# An antibody Fv against an Actinomycetes ABM domain-containing protein

The binder covers a mostly helical surface of an ABM domain-containing protein from Actinomycetes, where acidic and basic side chains lie among leucines and small polar residues.

Target sequence: MILEHAILPVRSGSEPDFEAAFAKARPLVADQPGCRSVSLSRSIESPNLYLLLIEWDSVEAHTDGFRMSREYESWKTLLHHFYNPFPVVEHFTSVVAR

Starting Fv: VH: QVQLQESGPGLVKPSETLSLTCTVSGFSVDQGVWHWVRQAPGKGLEWLGVIIPDVPSYYNTPFTSRLTISVDTSKNQFSLKLSSVTAADTAVYYCARQKSSRFGHWGQGTLVTVSS VL: EIVLTQSPDFQSVTPKEKVTITCRASQSVLNYLHWYQQKPDQSPKLLIKHAKTLESGIPSRFSGSGSGTDFTLTINSLEAEDAATYYCQQSKKKEDTFGQGTKLEIK

Computed backbone of the complex, before any changes:
């Protein structure tokens, strides 16, 4: 299991529109082969920042699968215009299991 | 339980516009990825196009000049219009919901015959 | 454009036999290859998703294998209700593509 992590800096004032767009976008990634879970959390300290966590079977399920899919083009259209600056996306392996 | 049902005229005259509606229940049309697929009598399945609300539609290349797919969120429906039809457009038309890059939910299909 | 070519187009089969249907893609679709069953006058029904994963409610006599360009649907111990047309479908590219279909009839 691989954890995708990104801090999403949403343009100030666009947060409600971003959350509505994310609701439309979520099925595009959640239904992808190798996607185990999708969560979005909003920062308390910086309300324009969001935490995106996606569990994947492998890095390749994200990079070679989802990112090369038709659904990824729709994901970009729905969400990418909200970001300033564009987020850094990283992948993690578990060190301590829950 | 997502359910899809096609509706529209079963007979369309040549050169006119074929118009179909897919009524969605058990799921918001605003939250899904919606397709039209057709099957000419005795032939295989042919993908026509896809719509995601608020995203530009993609159409199968031969249909780009004749096909329009649209969404009506107030009625929880999506629709197909195919202009300038000929006998070659006679087919069973299916609406379908995409799930995990596959078609997991299909309508029952509706036969549209193009004939004078 | 990705072309999917199924083989055979048609097969007459006997119950309890093992049946194999192939699908070849003109370029790699990774594991974005799905199998559907369509009985006469019915909508297609999803059998196998992502090359190998059985859809919920599908009998275990159905299995899928392959990746990239060469894929196989196998029916172990065919039953009479399995008489249908089978389609492969790729979802790797923006335009979804179906194979031409394989019709199985009971002998």
């Amino acid at each position: 299991m691989i954890l995708e992590h990104a801090i999403l800096p949403v343009r100030s004032g666009s947060e409600p529109d971003f959350e509505a767009a994310f609701a439309k976008a979520r099925p595009l990634v959640a239904d992808q082969p190798g996607c185990r879970s999708v969560s979005l959390s909003r920062s308390i300290e910086s309300p324009n920042l969001y935490l995106l966590l996606i569990e994947w079977d492998s890095v390749e399920a994200h990079t070679d699968g989802f990112r090369m899919s038709r659904e990824y083009e729709s994901w970009k259209t729905l969400l990418h215009h909200f970001y300033n600056p564009f987020p850094v996306v990283e992948h993690f392996t578990s060190v301590v299991a829950r | 339980q997502v359910q899809l049902q096609e509706s529209g005229p079963g007979l369309v005259k040549p050169s006119e516009t074929l118009s179909l509606t897919c009524t969605v229940s058990g799921f918001s049309v605003d939250q899904g990825v919606w397709h039209w697929v057709r099957q000419a009598p005795g032939k295989g399945l042919e993908w026509l196009g896809v719509i995601i609300p608020d995203v530009p539609s993609y159409y199968n290349t031969p249909f780009t000049s004749r096909l329009t797919i649209s969404v009506d969120t107030s009625k929880n429906q999506f629709s197909l219009k195919l202009s300038s039809v000929t006998a070659a457009d006679t087919a069973v038309y299916y609406c379908a919901r995409q799930k995990s890059s596959r078609f997991g939910h299909w309508g029952q299909g509706t036969l549209v015959t193009v004939s004078s | 454009e990705i072309v999917l070519t199924q083989s055979p187009d048609f097969q007459s089969v006997t119950p309890k036999e093992k049946v194999t249907i192939t699908c070849r893609a003109s370029q790699s679709v990774l594991n974005y290859l799905h199998w559907y069953q369509q009985k006469p006058d019915q909508s297609p029904k999803l059998l196998i998703k992502h090359a190998k994963t059985l859809e919920s409610g599908i009998p275990s006599r159905f299995s899928g294998s392959g990746s990239g360009t060469d894929f196989t649907l196998t029916i172990n111990s065919l039953e009479a209700e399995d008489a249908a047309t089978y389609y492969c479908q790729q979802s790797k590219k923006k335009e979804d593509t179906f194979g031409q279909g394989t019709k199985l009839e009971i002998k």

Computation, rather than experiment, supplies every structure and binding outcome described here. Residues are numbered sequentially along each chain, not by an antibody scheme, and binder residues are marked heavy or light. Each candidate is built on and compared with the reference, the best design so far.

Candidate 1. The change is light Ser91 to Asn, in CDR-L3. The starting Fv cannot be placed reliably on the target, so the serine's contacts are unknown. The variant is predicted to bind better and becomes the reference. The asparagine only grazes target Glu71, which hardly explains the gain.

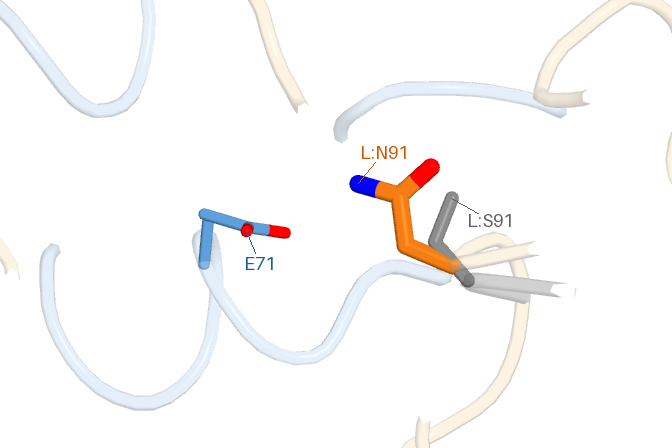
Light Ser91 to Asn beside target Glu71, with the old side chain gray, the new one orange and target residues blue. Only one of the repeated predictions is pictured each time, with dashes for its possible hydrogen bonds; the text counts only contacts that most of the models share.

Candidate 2. The changes are heavy Gln31 to Glu, heavy Arg102 to Asn, light Tyr32 to Ile and light Lys92 to Arg. The tyrosine hydrogen-bonds to target Gln32 and the Phe66 backbone and rests against Pro33 and Gly65, while the lysine bonds to the target Asp64 backbone. The heavy residues make little or no contact. This set greatly weakens the predicted interaction and is dropped. No reliable complex emerges, plausibly because isoleucine replaces neither the tyrosine's ring nor its hydroxyl.

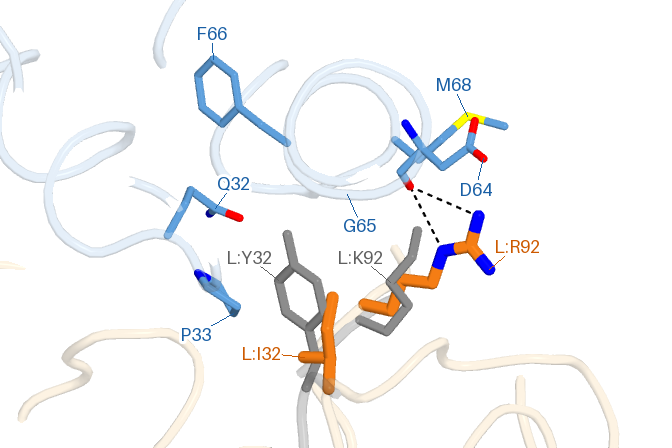
Light Tyr32 to Ile and Lys92 to Arg, with target Gln32, Pro33, Asp64, Gly65 and Phe66.

Candidate 3. Heavy Asp54 to Asn alters a salt-bridge partner of target Lys24, and light Tyr32 to Asn replaces the ring lying against target Pro33. With both engineered in, the Fv is expected to be a far looser partner, so the reference stays. Its position becomes uncertain, and losing either the charge or the ring could be responsible.

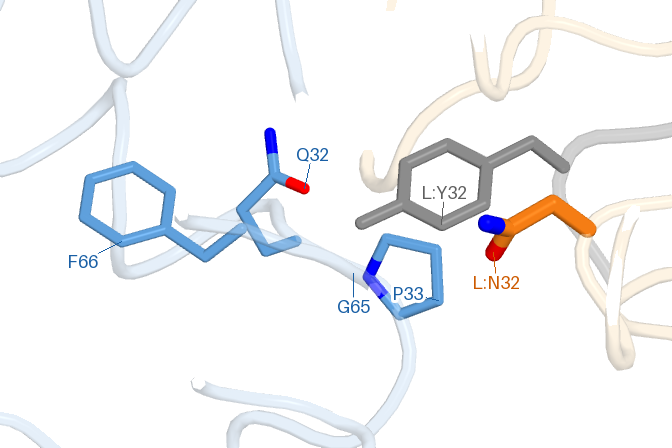
Light Tyr32 to Asn, with target Gln32, Pro33, Gly65 and Phe66.

Candidate 4. Light Lys92 to Arg accompanies light Lys93 to Leu. The first lysine bonds to the target Asp64 backbone, and the second brushes Arg70. Taken together, the changes appear to favor binding in the model, and both are kept. Arginine preserves the bond, leucine lightly touches target Met68 and Arg70, and light Tyr32 gains a hydrogen bond to the target Gly65 backbone. Removing a positive charge near Arg70 may help.

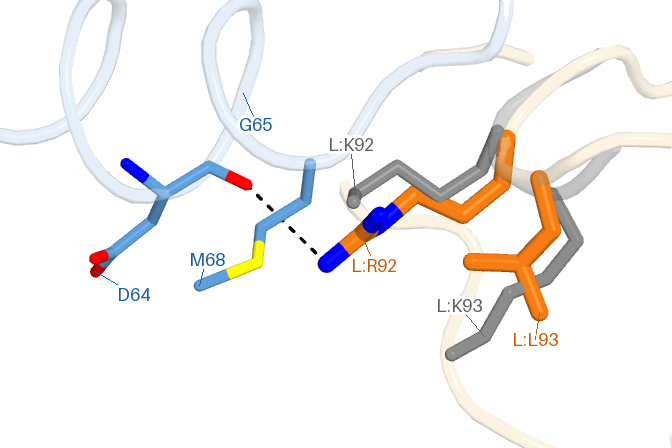
Light Lys92 to Arg and Lys93 to Leu, with target Asp64, Gly65 and Met68.

Candidate 5. The changes are heavy Ser100 to Ala and light Leu30 to Trp. The serine's backbone hydrogen-bonds to target Asp31, and the leucine skims Asp64 and Gly65. The variant is predicted to bind worse and is set aside. Alanine contacts target Asp31 without the bond, while tryptophan spreads over Glu60, Ala61 and Gly65. The added packing may not repay the lost polar contact.

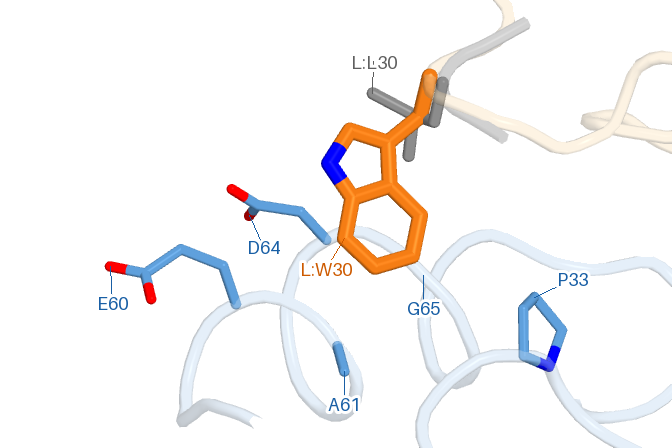
Light Leu30 to Trp, with target Glu60, Ala61, Asp64 and Gly65.

Candidate 6. Heavy Pro56 to Leu alters a CDR-H2 residue that just reaches target Thr77. The thing to know is that it sharply weakens the computed interaction, so it is not kept. The Fv has no dependable placement. So faint a contact cannot explain this, but proline may hold this version of the loop in shape.

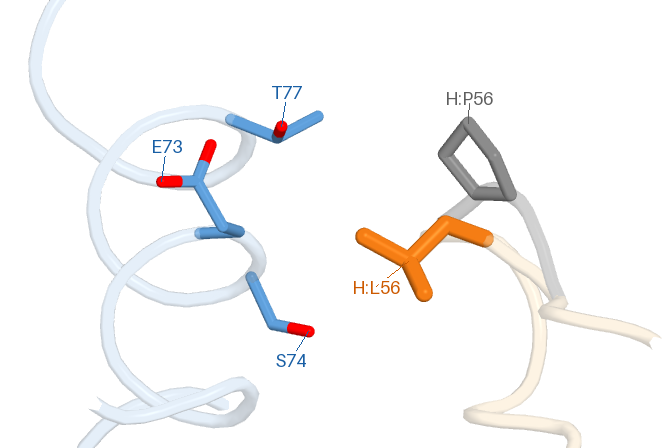
Heavy Pro56 to Leu, with target Glu73, Ser74 and Thr77.

Candidate 7. Heavy Val55 to Gly joins light Asn31 to Ile, Tyr32 to Ile and Leu93 to Gly. The valine sits against target Ser74 and Leu78, and the asparagine against Pro33. The tyrosine bonds to target Gln32 and the Gly65 and Phe66 backbone, and the leucine grazes Met68 and Arg70. The target is expected to find this Fv a much looser partner, and the reference stands. No trustworthy complex is obtained, perhaps because both chains lose packing at once.

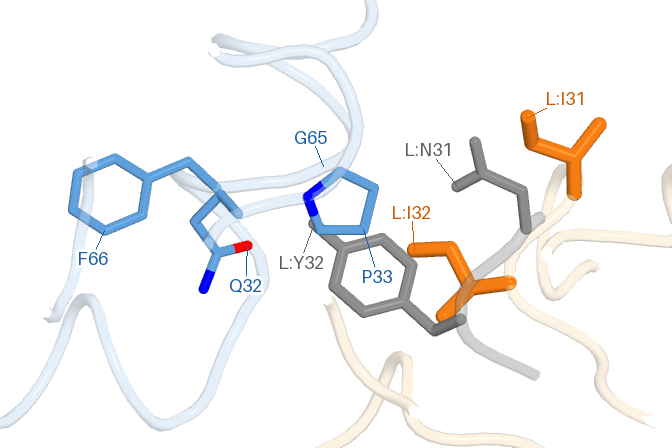
Light Tyr32 to Ile and Asn31 to Ile, with target Gln32, Pro33, Gly65 and Phe66.

Candidate 8. Heavy Val55 to Gly now comes alone, at the position facing target Ser74 and Leu78. Taken on its own, it is predicted to disfavor binding and is dropped. Glycine scarcely reaches Ser74 and leaves Leu78, although heavy Ile52 and Pro56 now meet Ser74. A side chain covering this part of the helix seems useful, and glycine may also loosen the loop.

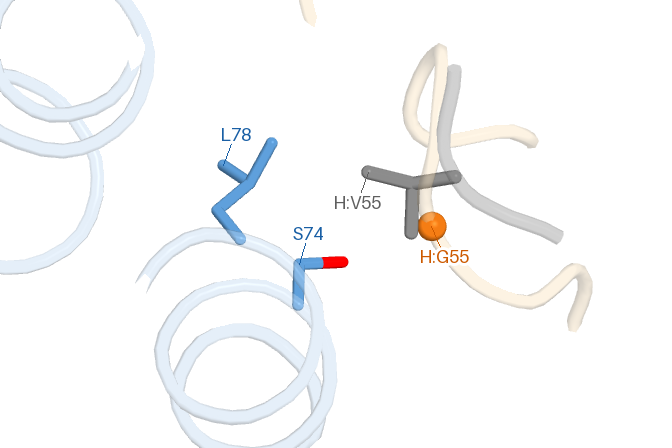
Heavy Val55 to Gly, with target Ser74 and Leu78.

Candidate 9. The changes are heavy Val33 to Ile and heavy Tyr58 to Phe. The valine grazes target Leu28, and the tyrosine lies against Arg70. This variant binds better in the model and becomes the reference. Isoleucine packs against target Leu28, and phenylalanine contacts both Arg70 and Glu73. Closer nonpolar packing at either site could explain the gain, since even charged residues offer hydrocarbon stems.

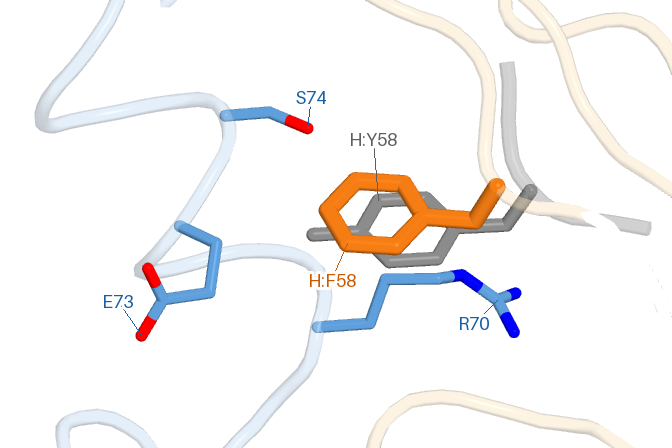
Heavy Tyr58 to Phe, with target Arg70, Glu73 and Ser74.

Candidate 10. Heavy Ile52 to Leu comes with heavy Val55 to Thr. The isoleucine contacts target Lys24 and Leu28, and the valine contacts Ser74, Thr77 and Leu78. The pair strengthens the predicted interaction and is carried forward. Both keep their packing partners, and threonine adds a hydrogen bond to target Ser74. The heavy Asp30 backbone also bonds to target Lys24, and heavy Pro56 settles against target Thr77. Threonine plausibly helps by adding a hydroxyl to a valine-like shape, though its effect is not isolated.

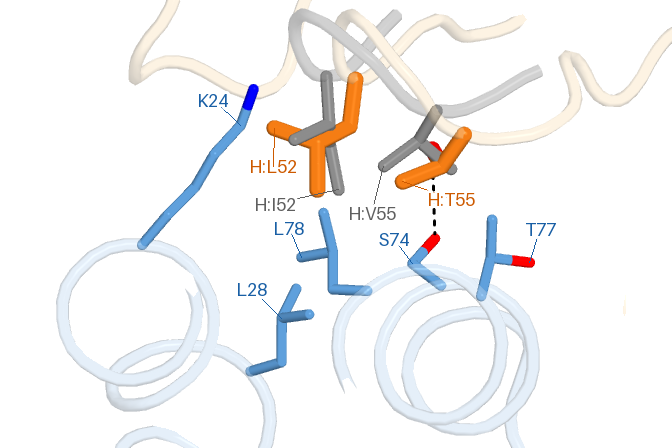
Heavy Val55 to Thr and Ile52 to Leu, with target Lys24, Leu28, Ser74, Thr77 and Leu78.

Candidate 11. The heavy chain takes Pro53 to Leu, Pro56 to Leu, Ser101 to Lys and Phe103 to Leu. Heavy Pro53 bonds through its backbone to target Lys24, and heavy Pro56 rests on target Thr77. The serine brushes target Asp31 and Gln32, and the phenylalanine has no lasting contact. With these engineered in, the Fv is expected to be a tighter partner, and it becomes the reference. Heavy Lys101 forms a salt bridge with target Glu71 and lies along Gln32 and Pro33, despite the positive Arg70 nearby. Heavy Leu53 keeps the backbone bond and takes over target Lys24 and Leu28 from heavy Leu52, which shifts to target Arg70, Glu71 and Ser74. Heavy Leu56 meets target Glu73, while heavy Leu103 makes no stable contact. The salt bridge and repacking may outweigh the cost of heavy Leu56 seen earlier, or the altered loop may now accommodate it.

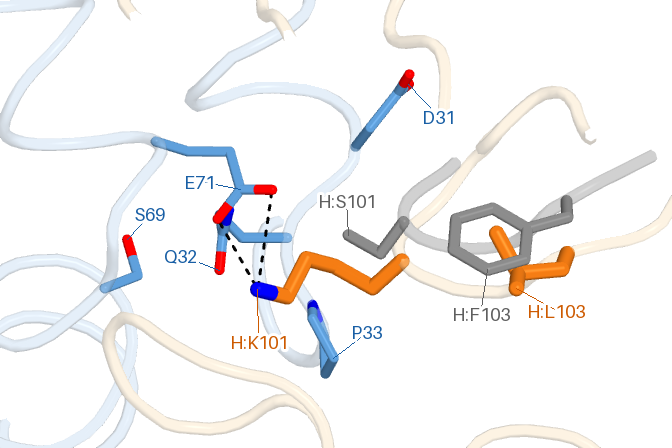
Heavy Ser101 to Lys and Phe103 to Leu, with target Asp31, Gln32, Pro33 and Glu71.

Candidate 12. The changes are heavy Phe58 to Trp and light His50 to Ile. The phenylalanine covers target Arg70 and Glu73, and the histidine rests on Pro33. Together they appear roughly neutral for predicted binding, and the reference is unchanged. Both replacements keep the same partners, suggesting some freedom in side-chain shape.

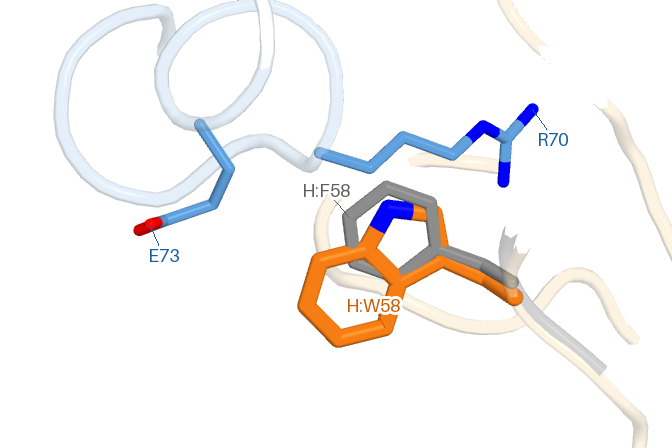
Heavy Phe58 to Trp, with target Arg70 and Glu73.

Candidate 13. Heavy Leu53 to Asp joins light Asn31 to Gln, Tyr32 to Phe and Arg92 to His. The leucine covers target Lys24 and Leu28, and the asparagine skims Pro33. The tyrosine bonds to target Gln32, and the arginine to the Asp64 backbone. The variant is predicted to bind far worse and is discarded. Aspartate turns to target Ser74 and Leu78, which lose their hydrogen bond and packing with heavy Thr55. Glutamine and phenylalanine contact target Pro33, but the bonds to Gln32 and Asp64 vanish. Lost hydrogen bonds and a charge unsuited to target Leu28 are likely contributors.

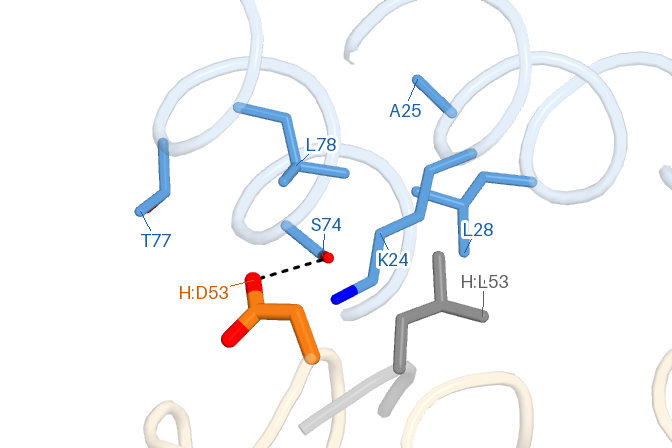
Heavy Leu53 to Asp, with target Lys24, Leu28, Ser74 and Leu78.

Candidate 14. The changes are heavy Leu53 to Gly, heavy Leu56 to Asp, light Asn31 to Met and light Asn91 to Asp. The leucines cover target Lys24, Leu28 and Glu73, while the asparagines graze Pro33 and Arg70. The combination weakens the modelled interaction and is not kept. Of the new residues, only heavy Asp56 holds a contact, hydrogen-bonding to target Ser74. Neighbors rearrange, and heavy Asp54 forms a salt bridge with target Lys24, but this apparently cannot replace the leucines' packing.

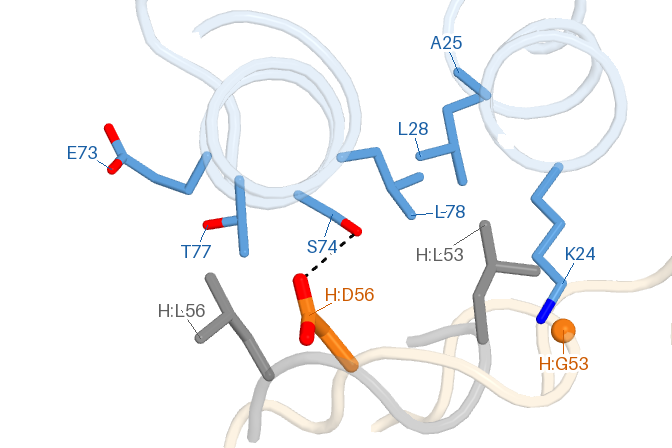
Heavy Leu56 to Asp and Leu53 to Gly, with target Lys24, Leu28, Glu73 and Ser74.

Candidate 15. Heavy Gln31 to Glu accompanies heavy Val50 to Trp. The glutamine just reaches target Lys24, and the valine sits against Arg70. The target is expected to find this a far looser partner, so the reference stays. The Fv cannot be positioned with confidence. Tryptophan may crowd Arg70, although the glutamate, also present in candidate 2, cannot be ruled out.

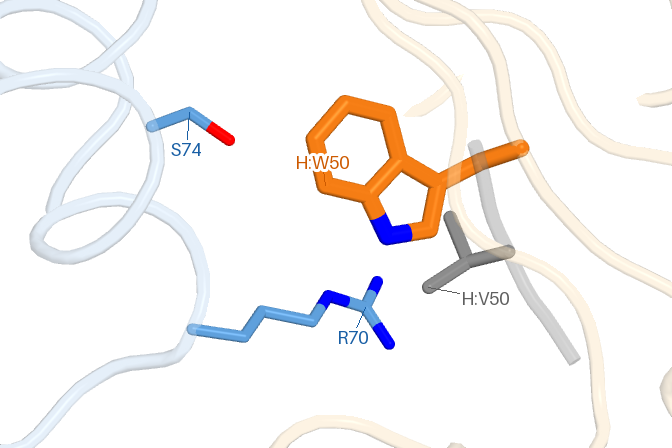
Heavy Val50 to Trp, with target Arg70 and Ser74.

Candidate 16. Heavy Phe58 to Asp joins light Leu30 to Val, Lys94 to Tyr and Asp96 to Gln. The phenylalanine covers target Arg70 and Glu73, and the leucine touches Asp64. Light Lys94 and Asp96 form salt bridges with target Glu73 and Arg70 respectively, and the lysine also hydrogen-bonds to Arg70 and the Met68 backbone. Taken together, the changes are predicted to disfavor binding strongly and are dropped. No reliable complex remains, probably because salt bridges and aromatic packing around Arg70 go at once.

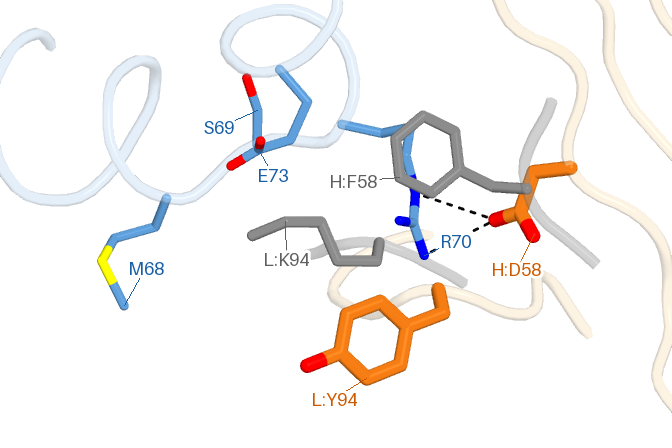
Light Lys94 to Tyr and heavy Phe58 to Asp, with target Met68, Ser69, Arg70 and Glu73.

The best design is candidate 11, which also carries the changes from candidates 1, 4, 9 and 10. It is predicted to bind far better than the starting Fv, with a confidently modelled interface.

Final Fv: VH: QVQLQESGPGLVKPSETLSLTCTVSGFSVDQGIWHWVRQAPGKGLEWLGVILLDTLSFYNTPFTSRLTISVDTSKNQFSLKLSSVTAADTAVYYCARQKSKRLGHWGQGTLVTVSS VL: EIVLTQSPDFQSVTPKEKVTITCRASQSVLNYLHWYQQKPDQSPKLLIKHAKTLESGIPSRFSGSGSGTDFTLTINSLEAEDAATYYCQQNRLKEDTFGQGTKLEIK

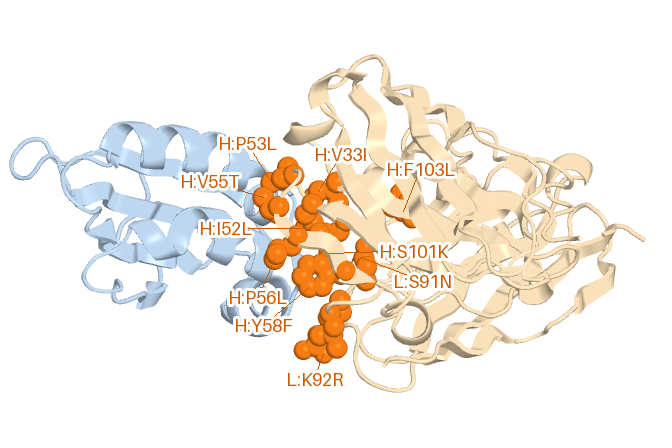
The whole final complex, with the target pale blue, the binder pale orange and side chains that differ from the start as orange spheres.

The predictions favor a binder that matches the charges of target Arg70, Glu71 and Glu73 with light Asp96, heavy Lys101 and light Lys94 respectively, supported by hydrogen bonds from heavy Gln98. Around these they favor nonpolar packing: a compact heavy Val50, leucines at heavy 52 and light 93, and an aromatic ring at heavy 58. On one flank, they favor an aliphatic heavy 53 over target Lys24 and Leu28, and a threonine at heavy 55 for target Ser74 and Leu78. On the other, they favor light Tyr32 for target Gln32 and Pro33, and a long hydrogen-bond donor at light 92 for the target Asp64 backbone.

They disfavor glycine at heavy 55, and leucine at heavy 56 in an otherwise unchanged loop. On the less direct evidence of combined changes, they also argue against replacing light Tyr32, putting aspartate or glycine at heavy 53, placing tryptophan at heavy 50, or removing the charges at light 94 and 96.